Side-chain changes in a minibinder against a CesD/SycD/LcrH family chaperone

A helical phenylalanine, contacted by several binder side chains, distinguished the site on this bacterial type III secretion chaperone. The starting binder had 66 residues in three helices. All structures and effects described here are model predictions and have not been tested in the laboratory.

Target sequence: MSQTTPRDLSGDIAEVVDFVADGGTLAQVLHIDAKEMEAVYAMAYGYYRQARWQEALKAFTFLVAHDQWEKRYLVGRAACLQMLKQYDAALKAYGLAYVLDATDVDVLLHMAECLIGQGKKEEALGLLESVGELAEGKPQFTGQALRAKAMAALLVS

Starting binder: MRRVRRAVRRLKRRLPELKEILEEIRKAVAEKLAESEDEEDREKYGFVASLLLDVPADMYDVIRRA

Here is the predicted structure of the unmutated complex.
């Protein structure tokens, strides 16, 4: 009689929901270990390198759903969406990645590319200007700043 | 390479269980969201719901076929 009852999960499910809501991951809840997550990442990256954007997107979506705090999963999903020209969804995913790491200037450049793809030139120019401001006095971002200037020049020409 | 295939096979065997548990979690989070009385709870449970709703039914196909 003192057995745990996996089939009666009502109380356990409520605790799981709260655990995830408080920042826990589904990978933790479902006991998907780091090796399994990394294996899916290897699959996703492999599909991406082959330009198999839909397969890569499905694998990165699995990764993001099971670990919402891993920036590289969000960036991978966003990149797939961008290549599929699903720019609104790509911008949302890049935006979440930027929240996780506000020093990731490359993410801002990707977001500007998405805005350009949408024909939103003024918004893209504003973001590219922000890249220049963030890079000021920081030699590690010189390449990104130069790319931002080049992209802005093309937009106004 | 062999460790990647072994890990994927372990996930593949678990897919029916994972889908069932995820559906139970989806139902519970929807219930929590509908019962939320303040903006903080609605945002918190809404975020969890968005994680689960962004998981398309066919995402498991990439694992199943591996």

Each variant was built from the working design, the best sequence up to that point. Residues belong to the binder unless attributed to the target.

1. Ala28Lys replaced a helix 1 residue that only grazed target Ile13 and Val17. Versus the starting design, the variant was predicted to bind better. Lysine lay against target Ile13, Ala14 and Val17, its methylene groups probably covering nonpolar surface that alanine could hardly reach. This became the working design.

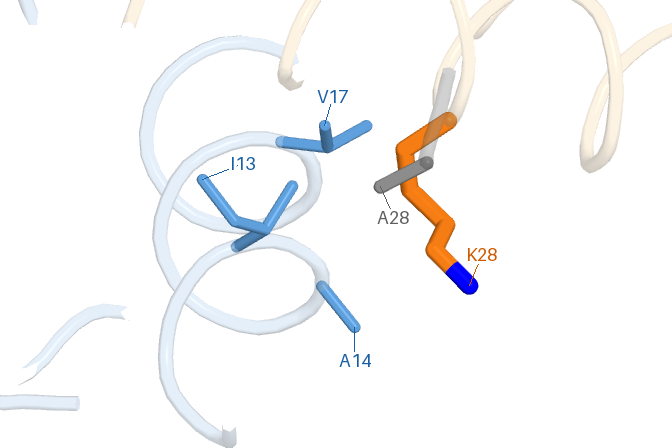
Ala28Lys beside target Ile13, Ala14 and Val17, with the old side chain gray, the new one orange and target residues blue. The close-ups each come from a single predicted structure, whose polar contacts are dashed; only those that persist from model to model count as bonds in the text.

2. Glu24Leu altered a helix 1 contact with target Ile13. The change left predicted affinity about the same and was not kept. Leucine met the same isoleucine, suggesting that glutamate's carbon chain already supplied the useful contact.

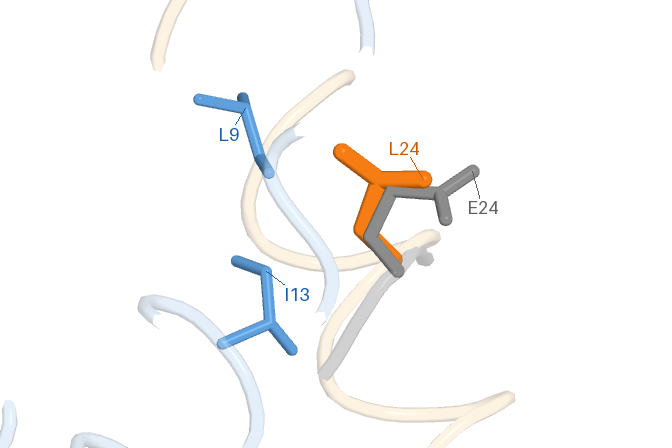
Glu24Leu with target Leu9 and Ile13.

3. Lys28Tyr and Val29Glu changed neighbors over target Val17, while Phe47Met replaced a helix 2 contact with target Gln68. With these in the sequence, predicted affinity was lower. Tyr28 and Glu29 kept their partners and Met47 moved to target Ala21, but Tyr45 lost its hydrogen bond to target Asp18. That loss, or the new charge over a nonpolar patch, may have contributed.

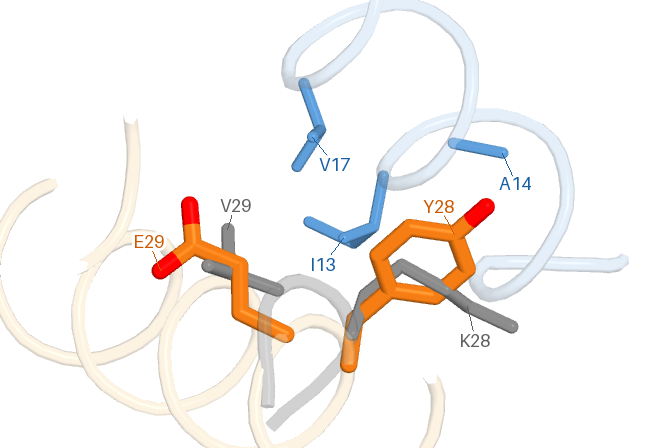
Lys28Tyr and Val29Glu with target Ile13, Ala14 and Val17.

4. Leu11Arg and Ile63Lys replaced residues touching target Phe62, and Lys32Arg altered one that met target Ala14 and Val17 and paired with Asp18. Versus the working design, modelled binding was worse. Arg32 kept only the salt bridge, Arg11 and Lys63 made no lasting contact, and the binder shifted. Charged groups were probably poor substitutes for hydrocarbon around the aromatic ring.

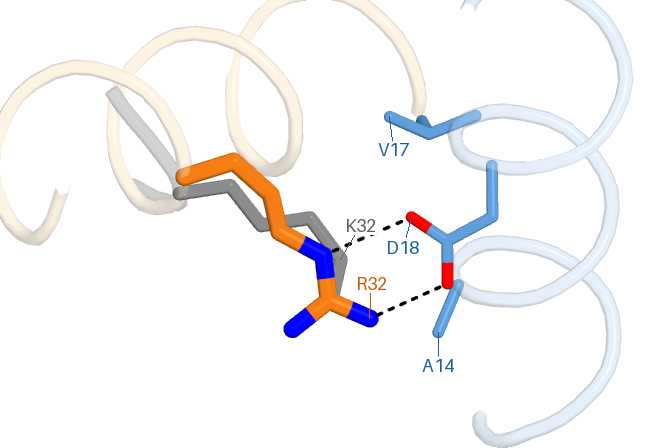
Lys32Arg with target Ala14, Val17 and Asp18.

5. Ala7Phe, Arg10Lys and Arg14Tyr were combined in helix 1. Ala7 had touched target Glu36, Arg10 had formed salt bridges with target Asp33 and Glu36, and Arg14 had hydrogen-bonded to the target backbone at Leu30 and His31. The changes sharply decreased predicted affinity, and the binder could not be placed reliably. Crowding at position 7 or loss of the arginine interactions were possible causes.

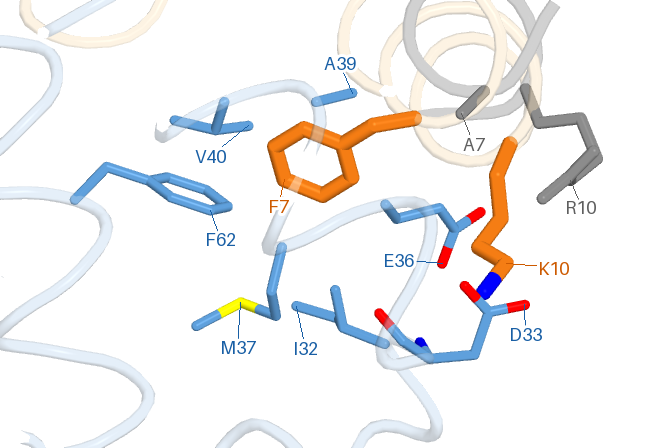
Ala7Phe and Arg10Lys, laid onto the earlier design's pose, near target Asp33, Glu36 and Ala39.

6. Ala7Val and Val8Ile enlarged a residue against target Glu36 and one skimming Ala39, while Met59Gln altered a helix 3 contact with target Thr61 and Phe62. Once these were present, expected affinity was lower. Val7 added target Ala39, Ile8 reached Ala39 and Val40, and Gln59 kept its partners. However, Leu11 lost target Phe62, which, with a polar amide now beside the ring, may have outweighed the gains.

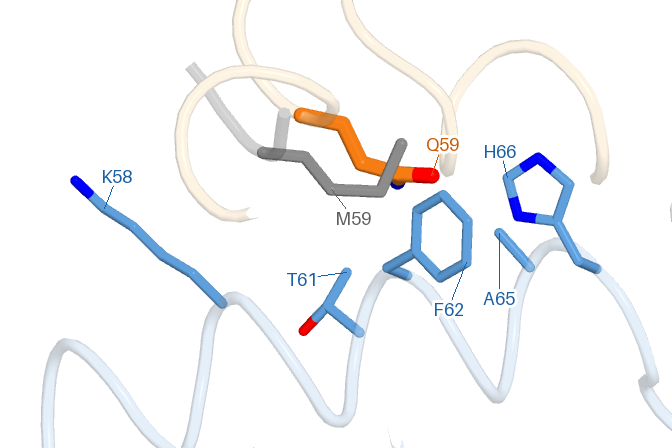
Met59Gln with target Thr61 and Phe62.

7. Arg26Lys and Arg65Asp changed residues without persistent target contacts, and Lys28Glu reversed the charge over target Ile13, Ala14 and Val17. Versus the working design, predicted binding was better, and all three were carried forward. Glu28 covered the same patch, suggesting that reach mattered more than positive charge. Phe47 gained target Trp69 and Leu52 gained target Ala65, but the contacts did not reveal which change helped.

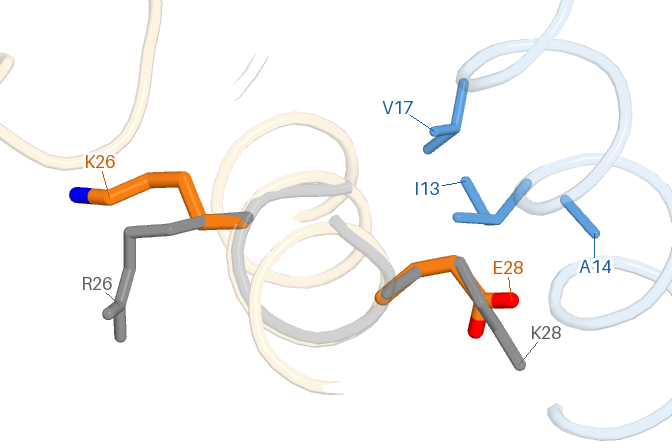
Lys28Glu and Arg26Lys with target Ile13, Ala14 and Val17.

8. Val48Leu and Leu51Phe enlarged helix 2 residues lying against target Val20 and Ala21, and Val64 and Gln68, respectively. Val62Ala shortened a helix 3 residue among target Tyr47, Glu55, Lys58 and Ala59. The changes decreased predicted affinity. Leu48 kept its partners, but Phe51 lost target Val64, Ala62 lost target Tyr47 and Glu55, and Leu11 left target Phe62. A less complete fit was the likely cause.

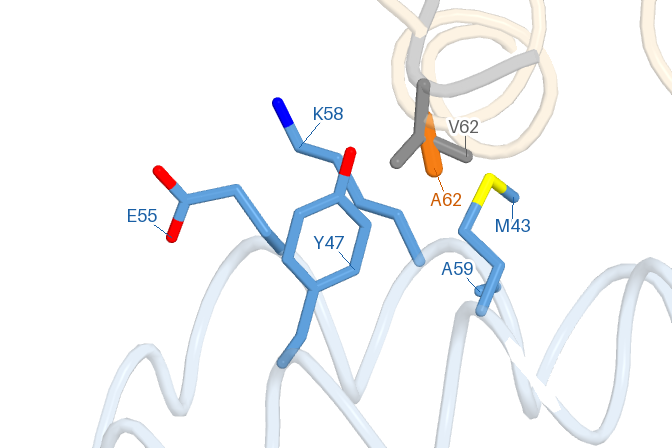
Val62Ala with target Tyr47, Glu55, Lys58 and Ala59.

9. Ala7Lys, Val48Arg and Tyr60Phe altered contacts with target Glu36, Val20 and Ala21, and Phe62, respectively. With these in place, computed affinity was much lower. Lys7 only brushed the target, and Phe60 stayed on its ring. Arg48 hydrogen-bonded to the backbone of target Ala21 but lost Val20, so a long, charged side chain may have fitted this nonpolar spot poorly.

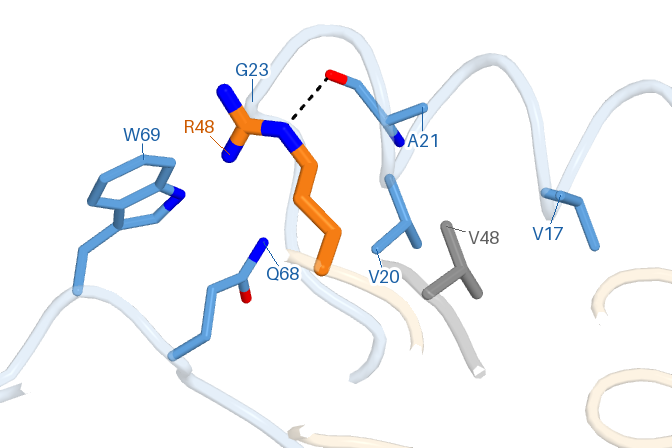
Val48Arg with target Val20, Ala21 and Gly23.

10. Val62Pro replaced the valine among target Tyr47, Glu55, Lys58 and Ala59. The variant was predicted to bind about as well as the working design and was not adopted. Proline traded target Tyr47 and Glu55 for Met43, and Asp61 gained a salt bridge with target Lys58. The compact ring apparently served as well as valine.

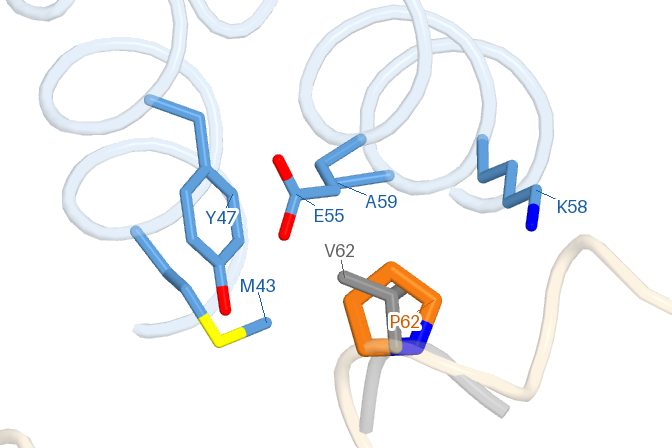
Val62Pro with target Met43, Tyr47, Lys58 and Ala59.

11. Leu22Arg replaced a marginal contact with target Leu26. Alongside it, Val48His altered the contact with target Val20 and Ala21, and Leu51Ile the one with target Val64 and Gln68. The changes greatly decreased predicted affinity. Arg22 grazed target Ala65, Ile51 lost target Val64, and Asp58 lost its salt bridge with target Lys58. His48 added backbone hydrogen bonds to its partners, which seemingly could not offset the disturbed fit.

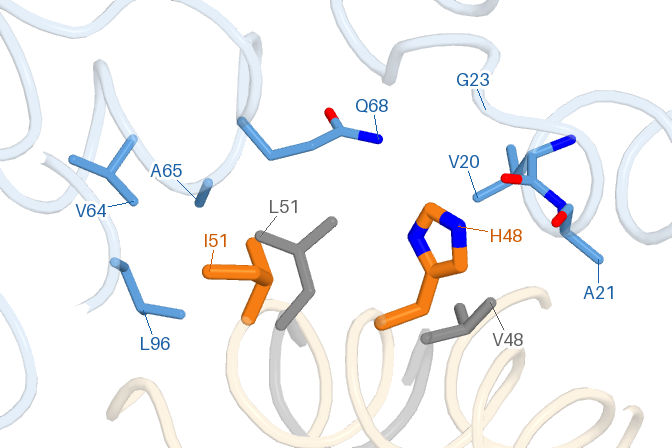
Val48His and Leu51Ile with target Val20, Ala21, Val64 and Gln68.

12. Val8Ile enlarged a residue just reaching target Ala39 and Met43, Ile25Ala shortened one on target Ile13 and Val16, and Met59Val altered the contact with target Thr61 and Phe62. Once these were introduced, predicted affinity was higher, and the variant became the working design. Ile8 met target Ala39 and Val40, Ala25 kept only Ile13, and Val59 added target Lys58. Val8Ile had also appeared in variant 6, so any benefit depended on its companions, perhaps on position 59 staying nonpolar.

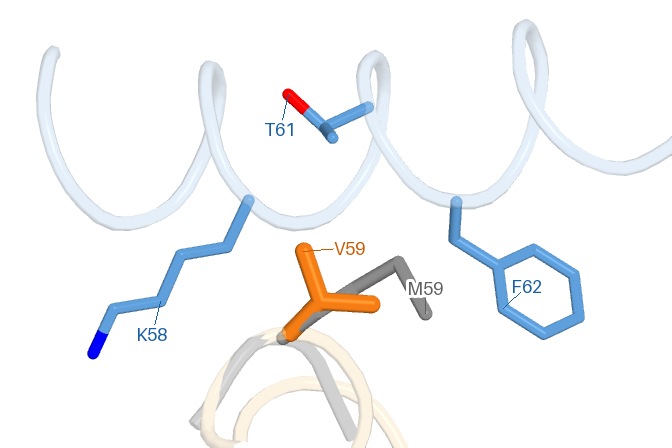
Met59Val with target Lys58, Thr61 and Phe62.

13. Glu24Leu, at target Ile13, was combined with Val62Tyr, in the site by target Tyr47, and Ile63Met, at target Phe62. Versus the working design, modelled binding was worse. Tyr62 hydrogen-bonded to target Tyr47 but lost Ala59, while Met63 extended to target Val40, Met43 and Ala59. Ala25 and Phe47 lost target Ile13 and Trp69, respectively. Since Glu24Leu alone had been neutral, the helix 3 changes were the likelier cause.

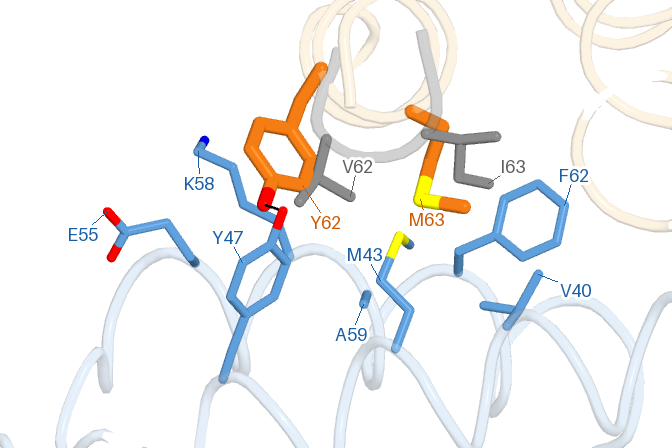
Val62Tyr and Ile63Met with target Met43, Tyr47, Ala59 and Phe62.

14. Ala7Lys altered the contact with target Glu36, Arg14Tyr replaced the hydrogen-bond donor to the target's Leu30 and His31 backbone, and Val62Trp enlarged the residue by target Tyr47. The changes decreased expected affinity. Lys7 made little contact, Tyr14 turned to target Gln3 through Pro6, and Trp62 added target Met43. Contacts with the target's N-terminal segment, which may be flexible, probably did not make up for the original hydrogen bonds.

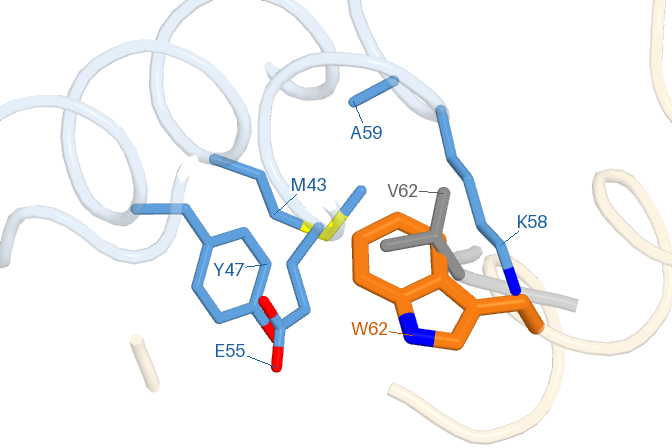
Val62Trp with target Met43, Tyr47, Glu55, Lys58 and Ala59.

15. Asp58Ser replaced the helix 3 residue that formed a salt bridge with target Lys58. With serine there, predicted affinity was essentially unchanged, and aspartate was retained. Serine scarcely reached the lysine, implying that the ion pair contributed little or that new contacts by Arg10 and Val55 compensated.

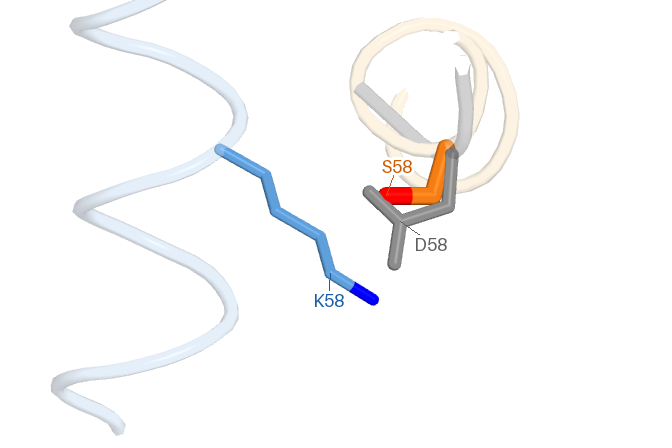
Asp58Ser with target Lys58.

16. Lys32Ser and Tyr60Ser shortened residues covering target Ala14 and Val17, and target Phe62 and His66, respectively, while Val62Leu lengthened the one by target Tyr47. Versus the working design, predicted binding was far worse. Ser32 came away from the target, Ser60 hardly reached the ring, and Leu62 traded target Tyr47 and Glu55 for Met43. Uncovering nonpolar surface at both patches was a plausible cause.

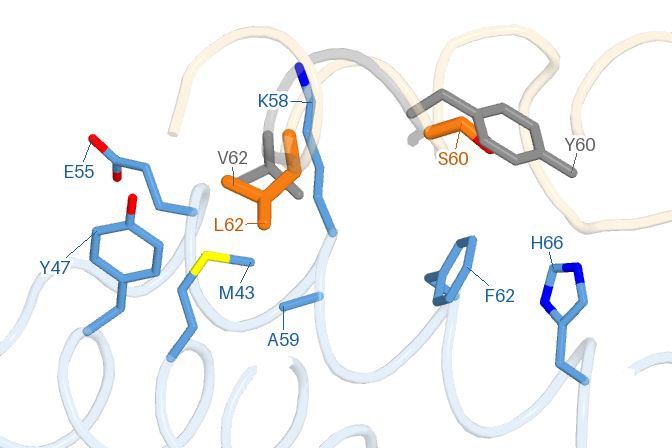
Val62Leu and Tyr60Ser with target Met43, Tyr47, Phe62 and His66.

Variant 12 was the best overall, with a confidently modelled interface and far better predicted binding than the start. It carried Val8Ile, Ile25Ala, Arg26Lys, Ala28Glu, Met59Val and Arg65Asp.

Final binder: MRRVRRAIRRLKRRLPELKEILEEAKKEVAEKLAESEDEEDREKYGFVASLLLDVPADVYDVIRDA

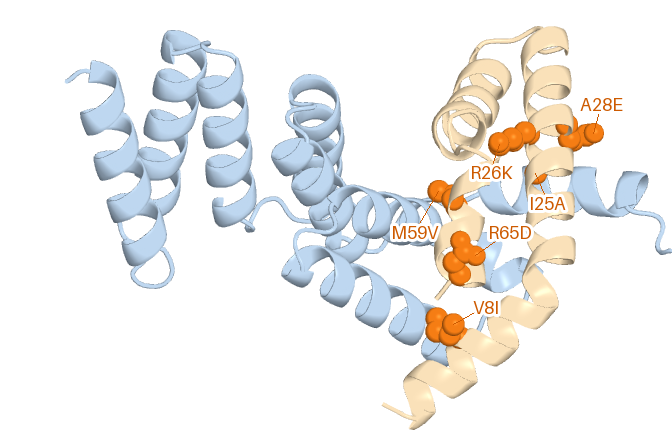
The final complex, with the target pale blue, the binder pale orange and side chains that differ from the start as orange spheres.

The predictions favored nonpolar cover of target Phe62 by Leu11, Val59, Tyr60 and Ile63. Over target Ile13, Ala14 and Val17, they favored long side chains at positions 28 and 32, with either charge accepted at 28. Compact residues suited the other sites: alanine at 7, valine at 48, and valine or proline at 62, with Leu51 lying along target Val64 and Gln68. The best design also kept Arg10 on target Glu36, Arg14 on the target's Leu30 and His31 backbone, and Tyr45 on target Asp18.

Although most of the evidence came from combined changes, the predictions argued against larger side chains at 7, 48 and 62, charged or small polar residues around target Phe62, and replacing Arg14. They gave no support to adding hydrogen bonds at the expense of a close nonpolar fit.